Side-chain changes in a nanobody designed against barstar

The target, a barstar (barnase inhibitor) domain-containing protein from Bacillales, presents a largely helical site where acidic side chains lie among amides, basic groups and hydrophobic residues. A binder must cover the nonpolar surface while replacing the hydrogen bonds to water that buried polar groups give up.

Target sequence: MNKIFIIDGEKFSDFKGFCKEFSNVVLSGKHEWNGNLDAFNDILYGGFGNIESGEEYTIIWRNSVKSKRDLGYEETIIKLNEILKNCHPTNKERVIQEIRDAKMNKGSTIFDWIEEIILDNEI

Starting nanobody (VHH) sequence: QWQLVESGGGLVQAGGSLRLSCTASGFTFSAYQMGWYRQTAGNEREWVAFIHDDGDTFYADSVKGRFTISRDNAKNTVYLQMNSLKPEDTAVYYCAALWRFYSGLSWGQGTPVTVSS

Structure prediction before any mutation:
């Protein structure tokens, strides 16, 4: 029987809150995930926290309709501005364009990125 | 796991040319940005050239006009064509893959290049 992790969208209303809830549920509070999306992918790949490398698990995201609203374009713009400050110089123009797109409600949101990463690691 | 394997380094006379290759495995190569760094003894690695997933290329000022980065997504390979080499280009050259969300790099083992005067 594989592990089941339940993430409840009623327990948080922004990206910082999601990071805390994920850390509590999936990492059992032993590690704090700070919202680095590349680290998130590594965590879900396994060998870290409560997930062993190659281990089967299921993530159930309850109240995800609320989370899709909470982690929408406003939160995405905040994250992209953080990335812009620290990204590789060759990516600054690309990140600026992603910010412009998010301001027009276009492109992927943080919710979409998180969901995609979760689905990419379901094998 | 991720693997980045460089080849093509060696000894060359000033003014000469070398072509470095880096073959990648363990990830969807076409979705990642790839680049080359170099390191001389006692110094930090410095950025040389980058190629984005859409094909856009970027170069450090010290190599513009002399170096060309390219990629072959069918072969999971990135190349660095180095022309008009100078002794100051002597370094260990590292292939790098930029993490999808811009937070870091993964490195190859490096390939040494020596340019003699």
């Amino acid at each position: 029987m594989n592990k089941i992790f339940i993430i409840d969208g009623e327990k948080f209303s922004d990206f910082k809150g999601f990071c805390k809830e994920f850390s509590n549920v999936v990492l059992s509070g032993k590690h704090e995930w700070n919202g680095n999306l590349d680290a998130f992918n590594d965590i879900l790949y396994g060998g870290f926290g409560n997930i062993e490398s190659g281990e089967e698990y299921t993530i159930i995201w309850r109240n995800s309709v609320k989370s899709k609203r909470d982690l929408g374009y406003e939160e995405t713009i905040i994250k992209l501005n953080e990335i812009l400050k620290n990204c590789h110089p060759t990516n600054k123009e690309r990140v600026i364009q992603e910010i412009r797109d998010a301001k027009m409600n276009k492109g992927s949101t943080i919710f979409d990125w998180i969901e995609e990463i979760i689905l990419d690691n379901e094998i | 796991q991720w693997q980045l394997v460089e080849s093509g380094g060696g000894l060359v006379q000033a003014g000469g040319s070398l072509r470095l290759s880096c073959t990648a495995s363990g990830f969807t190569f076409s979705a990642y940005q790839m680049g080359w760094y170099r390191q001389t003894a006692g110094n930090e690695r410095e950025w040389v050239a980058f190629i984005h997933d859409d094909g856009d290329t970027f170069y450090a000022d010290s190599v513009k006009g002399r170096f060309t980065i390219s990629r072959d997504n069918a072969k999971n390979t990135v190349y660095l064509q180095m022309n008009s080499l100078k002794p100051e280009d002597t370094a260990v050259y590292y292939c790098a893959a930029l993490w999808r969300f811009y937070s870091g790099l993964s490195w190859g083992q490096g390939t040494p290049v020596t340019v003699s005067s």

All structures and effects on binding described here are computed predictions, not laboratory measurements. Numbering is sequential along each chain rather than by an antibody scheme, and residues belong to the nanobody unless assigned to the target. Each variant is made from and compared with the reference, the best design so far.

(1) H52R in CDR2 is combined with R100S and F101I in CDR3. The starting design has no reliable placement on the target, so the original contacts are unknown. Predicted affinity decreases, and the changes are discarded. The variant's placement is also uncertain, leaving no contacts to explain the loss.

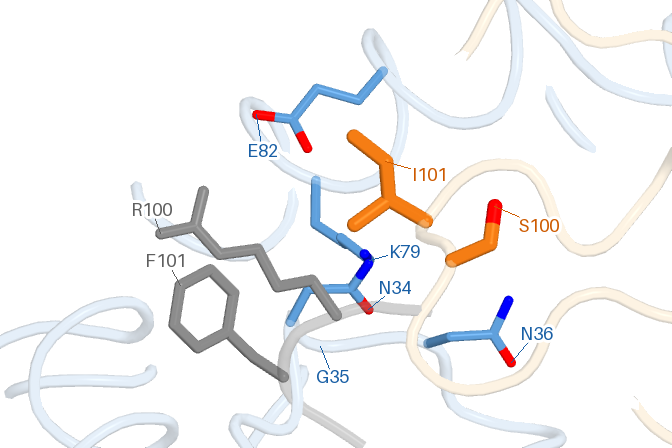
F101I and R100S near target N36, K79 and E82, with the old binder laid onto the new pose, old side chains gray, new ones orange and target residues blue. Only one of the repeated predictions is pictured each time, with dashes for its possible hydrogen bonds; a bond that most other predictions lack is treated as absent in the text.

(2) H52I and F101S replace rings of unknown contacts with a branched hydrocarbon and a small hydroxyl side chain. The pair is predicted to impair binding, and no dependable arrangement emerges to show why.

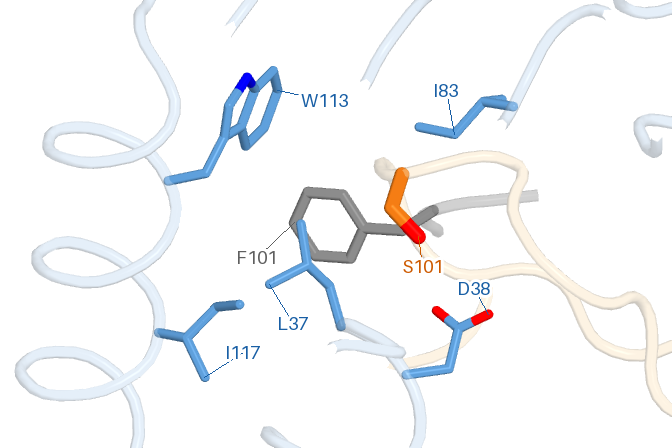
F101S beside target L37, I83, W113 and I117.

(3) F50L in CDR2 and W99E and Y102D in CDR3 replace aromatic residues whose partners are undetermined. The variant underperforms in silico. Its position is unresolved, although the added negative charge may suit an acidic surface poorly.

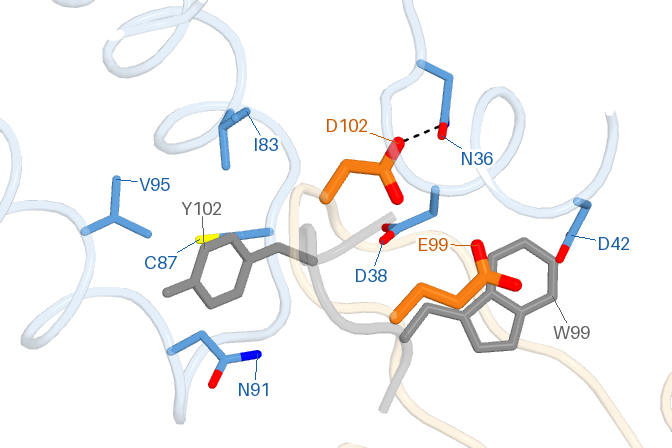
Y102D and W99E near target D38, D42, I83 and V95.

(4) H52N, W99R and R100M alter residues without established contacts, in effect moving the CDR3 arginine back one position. Predicted affinity is lower. The complex stays too uncertain to suggest a cause.

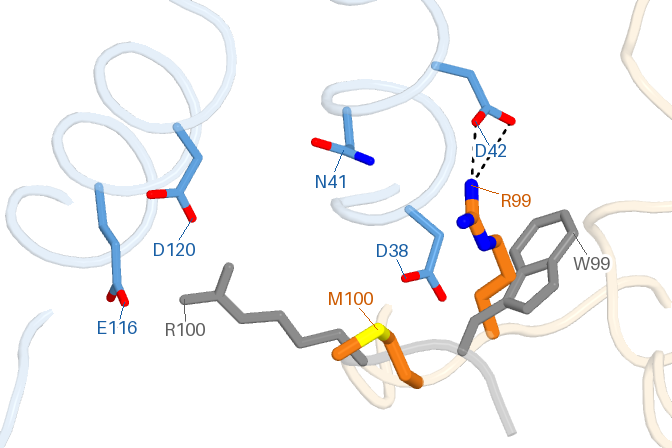
R100M and W99R with target D38, D42, E116 and D120.

(5) F58I and R100I put isoleucine into CDR2 and CDR3, again where the original partners are unknown. Together they are predicted to weaken binding, with no trustworthy interface to interpret.

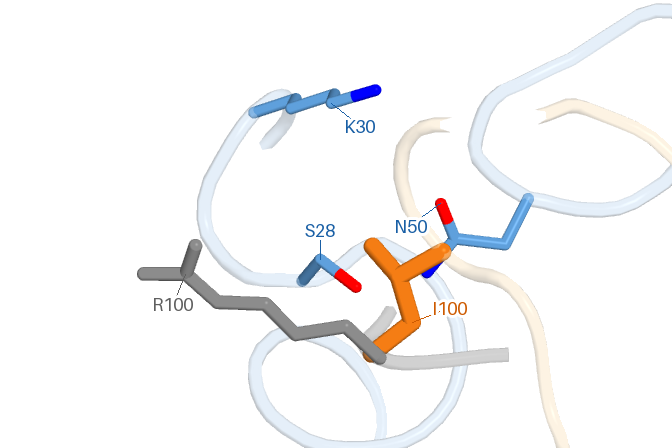
R100I near target S28, K30 and N50, with the old binder superposed on the new pose.

(6) Q33E makes a CDR1 amide acidic, while F101I removes a CDR3 ring; neither original residue has assignable contacts. The variant underperforms in silico, and its ill-defined geometry offers no explanation.

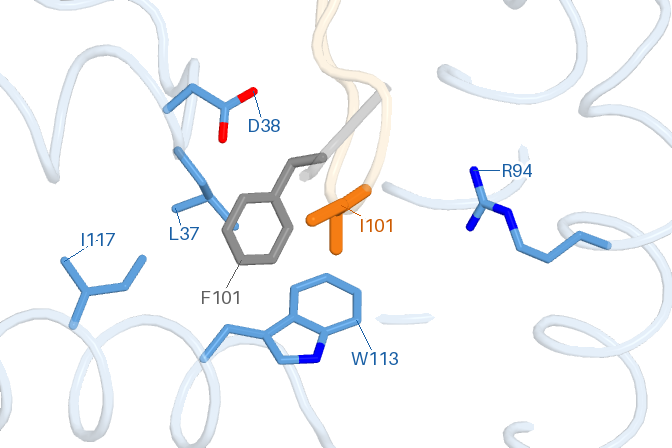
F101I among target L37, R94, W113 and I117.

(7) H52R and R100S recur at positions of unknown contact, this time with F101 intact. Predicted affinity decreases. Placement remains doubtful, but the pair is evidently unfavorable even without F101I.

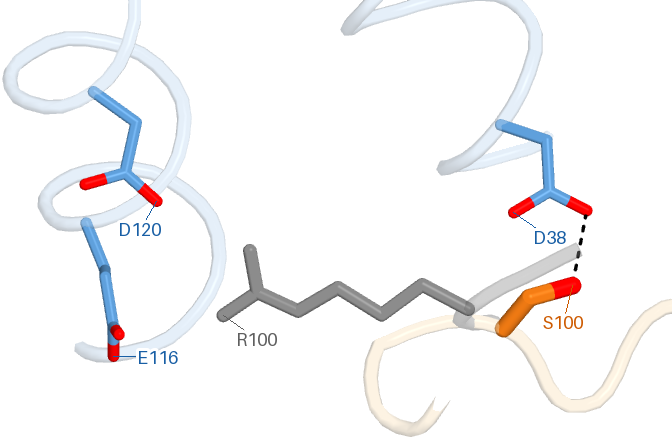
R100S with target D38, E116 and D120.

(8) W99Y exchanges a CDR3 tryptophan, its partners undetermined, for a smaller aromatic residue. Predicted affinity is essentially unchanged, and the starting design remains the reference. Neither ring yields a credible complex in this background.

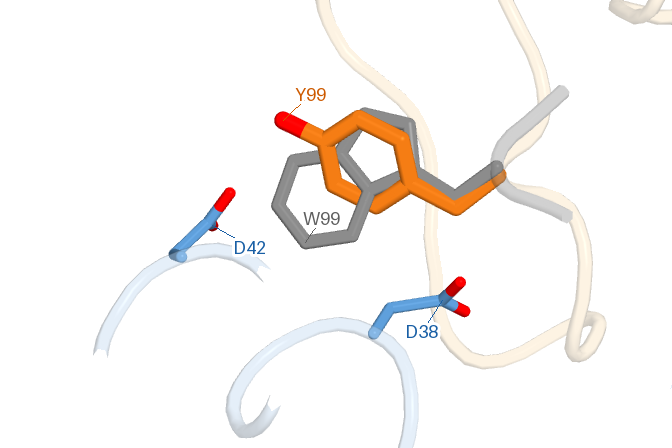
W99Y beside target D38 and D42.

(9) F27N and A31R in CDR1 accompany F101M in CDR3, all replacing nonpolar residues with no known partners. The combination is predicted to improve binding and becomes the reference. The nanobody now adopts a well-defined position. N27 hydrogen-bonds to target N41 and N121 and rests against target Y45, R31 forms salt bridges with target E116 and D120, and M101 lies against target L37, I83 and W113. Amide meets amide, base meets acid, and a flexible thioether covers hydrophobic surface. Any of these matches could contribute, but none is isolated here.

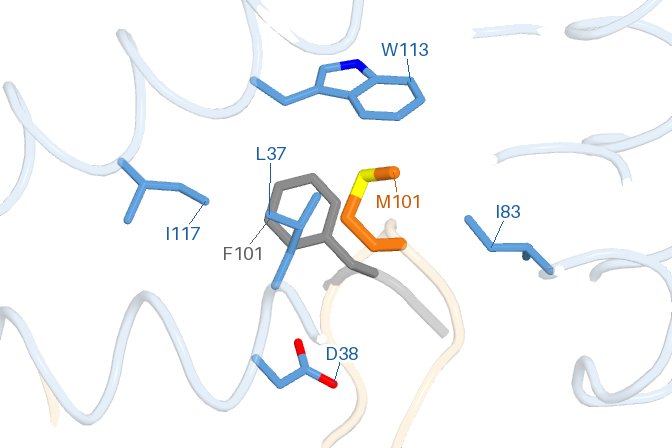
F101M among target L37, I83, W113 and I117.

(10) R31G, D53E and Y102P alter all three CDRs. In the reference, R31 pairs with target E116 and D120, D53 forms a salt bridge with target R94, and Y102 contacts target I83, C87 and V95 while hydrogen-bonding to target E98. Predicted affinity decreases sharply, and the defined placement is lost. Proline removes the ring and hydroxyl and constrains the backbone, making it a plausible cause, though the other changes may contribute.

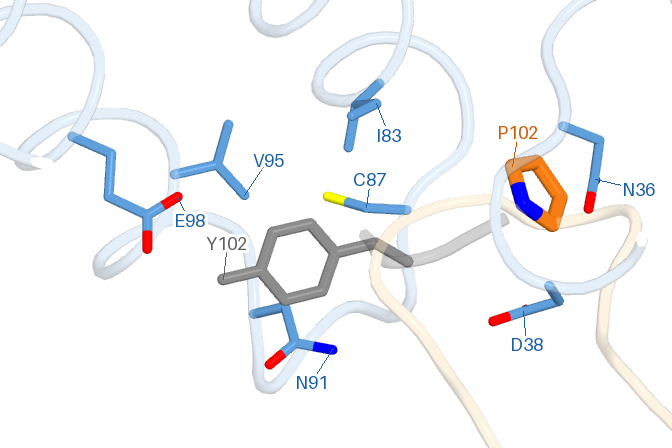
Y102P near target I83, C87, V95 and E98, with the variant laid onto the earlier design's pose.

(11) G26M, Y32N and S103H are made together. G26 grazes target Y45, Y32 hydrogen-bonds to target N41, and S103 hydrogen-bonds to target N36. The variant is predicted to weaken binding greatly and cannot be reliably positioned. Asparagine may be too short to replace the tyrosine's bond, or methionine may disturb a CDR1 conformation that needs glycine.

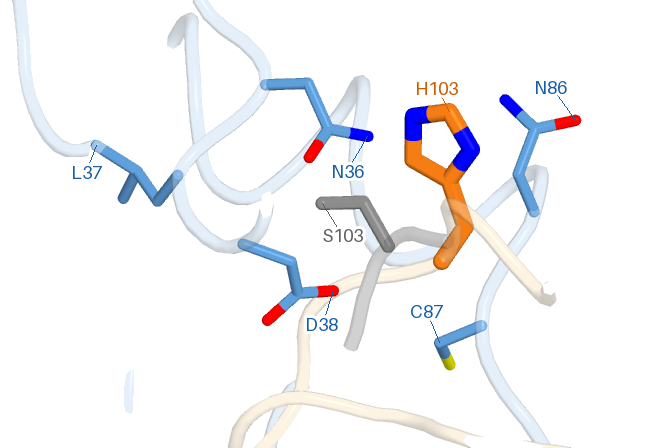
S103H with target N36, D38, N86 and C87.

(12) N27F and M101I replace the amide bonded to target N41 and N121 and the methionine lying against target L37, I83 and W113. Predicted affinity is much lower, and the complex becomes uncertain despite the retained R31. Phenylalanine cannot supply the amide's hydrogen bonds, and branched isoleucine may fit less readily than methionine; their effects cannot be separated.

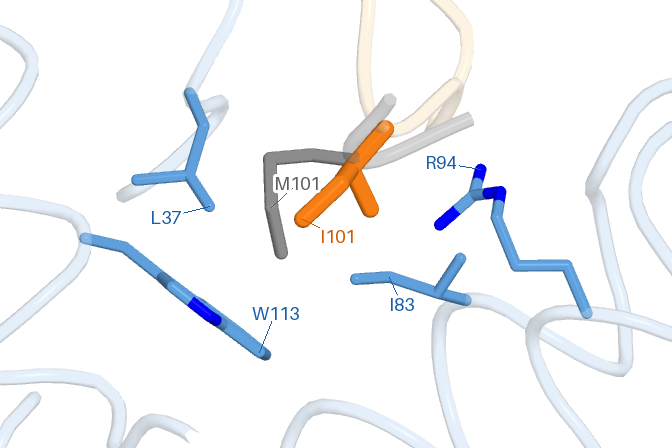
M101I among target L37, I83, R94 and W113.

(13) The changes are G26A, Y32F and R100Q. G26 lightly contacts target Y45, Y32 bonds to target N41, and R100 pairs with target E98 while lying near the like charge of target R94. The variant underperforms badly in silico, with no dependable interface. As in variant 11, both G26 and the Y32 hydroxyl are lost, suggesting that at least one matters, although removing the R100 salt bridge may also be costly.

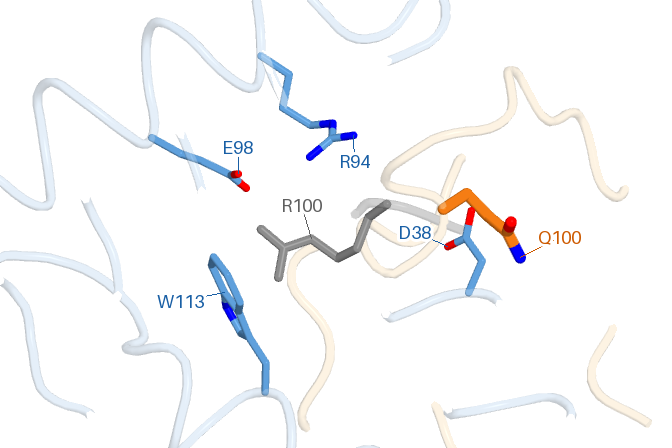
R100Q near target D38, R94, E98 and W113.

(14) L98Q and S103H both lie in CDR3, where L98 brushes target D38, H88 and N91 and S103 hydrogen-bonds to target N36. Predicted affinity increases, and both changes are carried forward. Q98 keeps the same marginal contacts, and H103 has no persistent partner. Elsewhere, T28 gains a hydrogen bond to target N41 and M101 gains contact with target E98. The local contacts do not explain the gain; glutamine may better suit its polar surroundings, or the loops may settle differently.

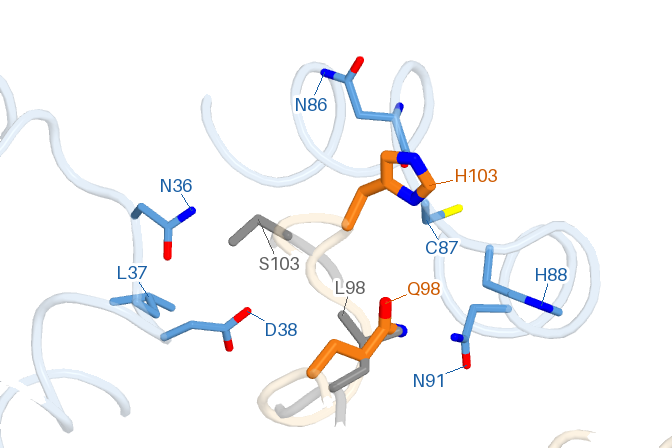
S103H and L98Q with target N36, D38, H88 and N91.

(15) H52Y is combined with the reversion H103S. H52 sits against target T90 and hydrogen-bonds to target T90 and N91, whereas H103 has no lasting contact. The pair is predicted to impair binding severely, and the nanobody's position becomes unclear. Because S103 is compatible with a defined complex in variant 9, the likelier cause is tyrosine, which may be too large to reproduce the histidine's bonds.

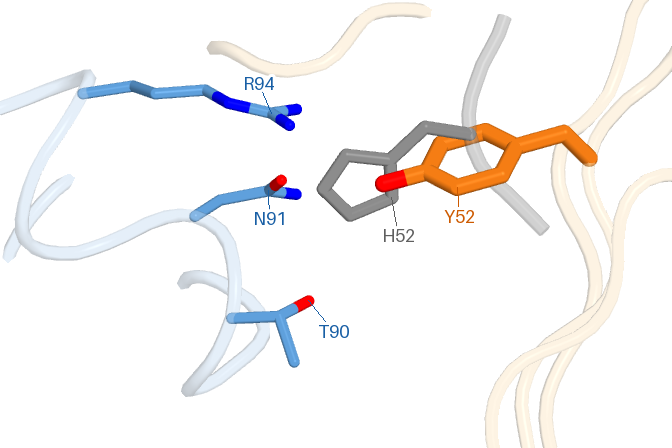
H52Y beside target T90, N91 and R94.

(16) H103G removes a CDR3 side chain with no consistent target partner. This change alone is predicted to strengthen binding greatly, and the variant becomes the reference. G103 only skims target D38, but the neighboring G104 backbone now hydrogen-bonds to that aspartate, and W99 settles against target W113 and E116. The salt bridge from D53 to target R94 is lost. Glycine's small size and backbone freedom probably let the loop seat more closely, so that its neighbors supply the benefit.

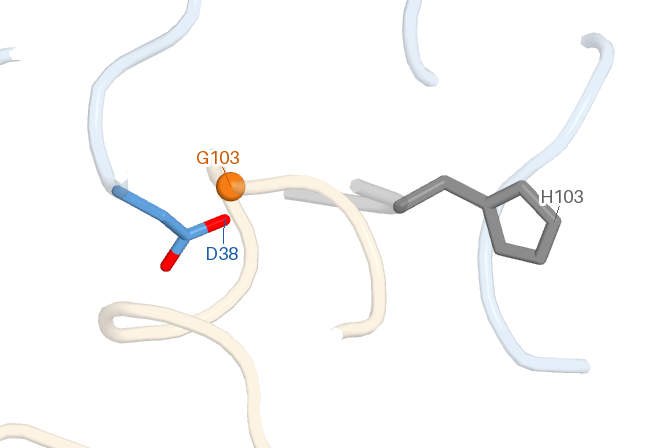
H103G near target D38, with the old binder superposed on the new pose.

(17) N27D puts a similarly sized carboxylate in place of the amide that bonds to target N41 and N121 and rests against target Y45. Predicted affinity is lower, so asparagine stays. D27 loses those hydrogen bonds and scarcely reaches the tyrosine, while R31 loses its close packing with target E116. Aspartate's side chain cannot donate a hydrogen bond and may be repelled by nearby target D120, either of which could explain the loss.

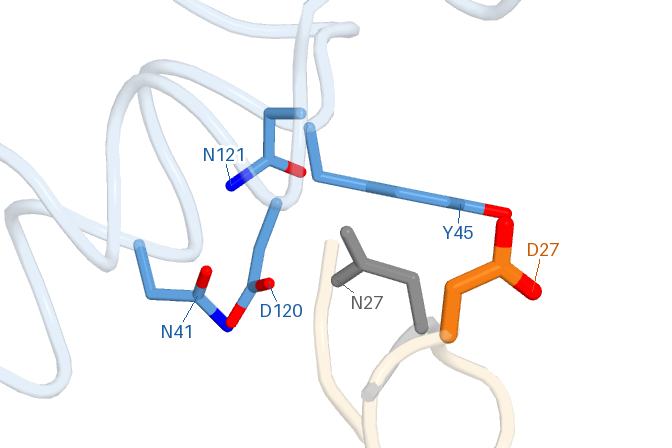
N27D among target N41, Y45, D120 and N121.

(18) R31T shortens and neutralizes the CDR1 residue that lies against target E116 and forms salt bridges with target E116 and D120. Predicted affinity is about the same, and the reference keeps R31. T31 makes only glancing contact with those acids, and the backbone hydrogen bond between Q1 and target G46 disappears. The salt bridges apparently add little, perhaps because the cost of desolvating the charges offsets their attraction.

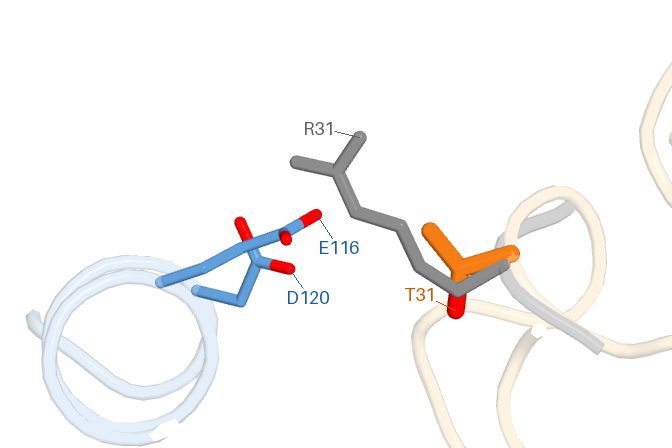
R31T beside target E116 and D120.

The best design overall is variant 16, which carries F27N, A31R, L98Q, F101M and S103G relative to the start. Its predicted affinity is far higher than the starting design's, and its interface is modelled with confidence.

Final sequence: QWQLVESGGGLVQAGGSLRLSCTASGNTFSRYQMGWYRQTAGNEREWVAFIHDDGDTFYADSVKGRFTISRDNAKNTVYLQMNSLKPEDTAVYYCAAQWRMYGGLSWGQGTPVTVSS

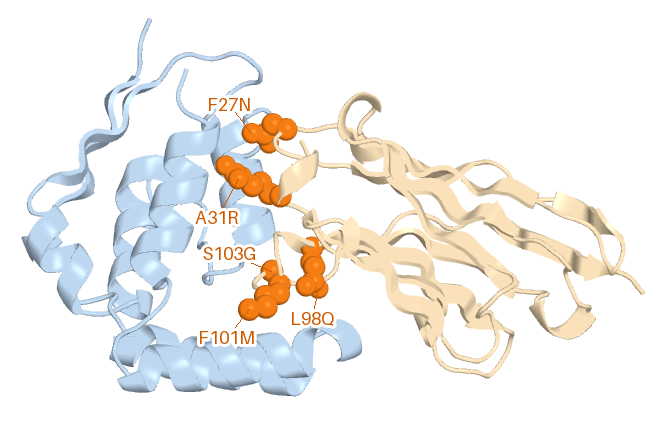
The final complex, with the target pale blue, the binder pale orange and side chains that differ from the start as orange spheres.

In CDR3, the predictions favor glycine at 103 beside large side chains that cover the target's helices. In the final model, W99 lies against target L37, W113, E116 and I117, and Y102 against target L80, I83, E98 and W113. M101 now rests along target N91, R94, V95 and E98, R100 pairs with target E116, and the G104 backbone bonds to target D38. Q98 and M101 belong to favorable combinations but are never tested alone.

In CDR1, the predictions favor a neutral amide at 27 facing target N41 and N121, with T28 and Y32 also bonding to target N41; position 31 accepts arginine or threonine. In CDR2, H52 hydrogen-bonds to target T90, N91 and R94, and the acids D54 and D56 pair with target R94. Aromatic Y37, W47, F50 and F58 cover target H88 to T90, although their individual value is untested. The predictions disfavor aspartate at 27 and, on the weaker evidence of combined changes, phenylalanine at 27, tyrosine at 52, isoleucine at 101, proline at 102, and the joint loss of G26 and Y32.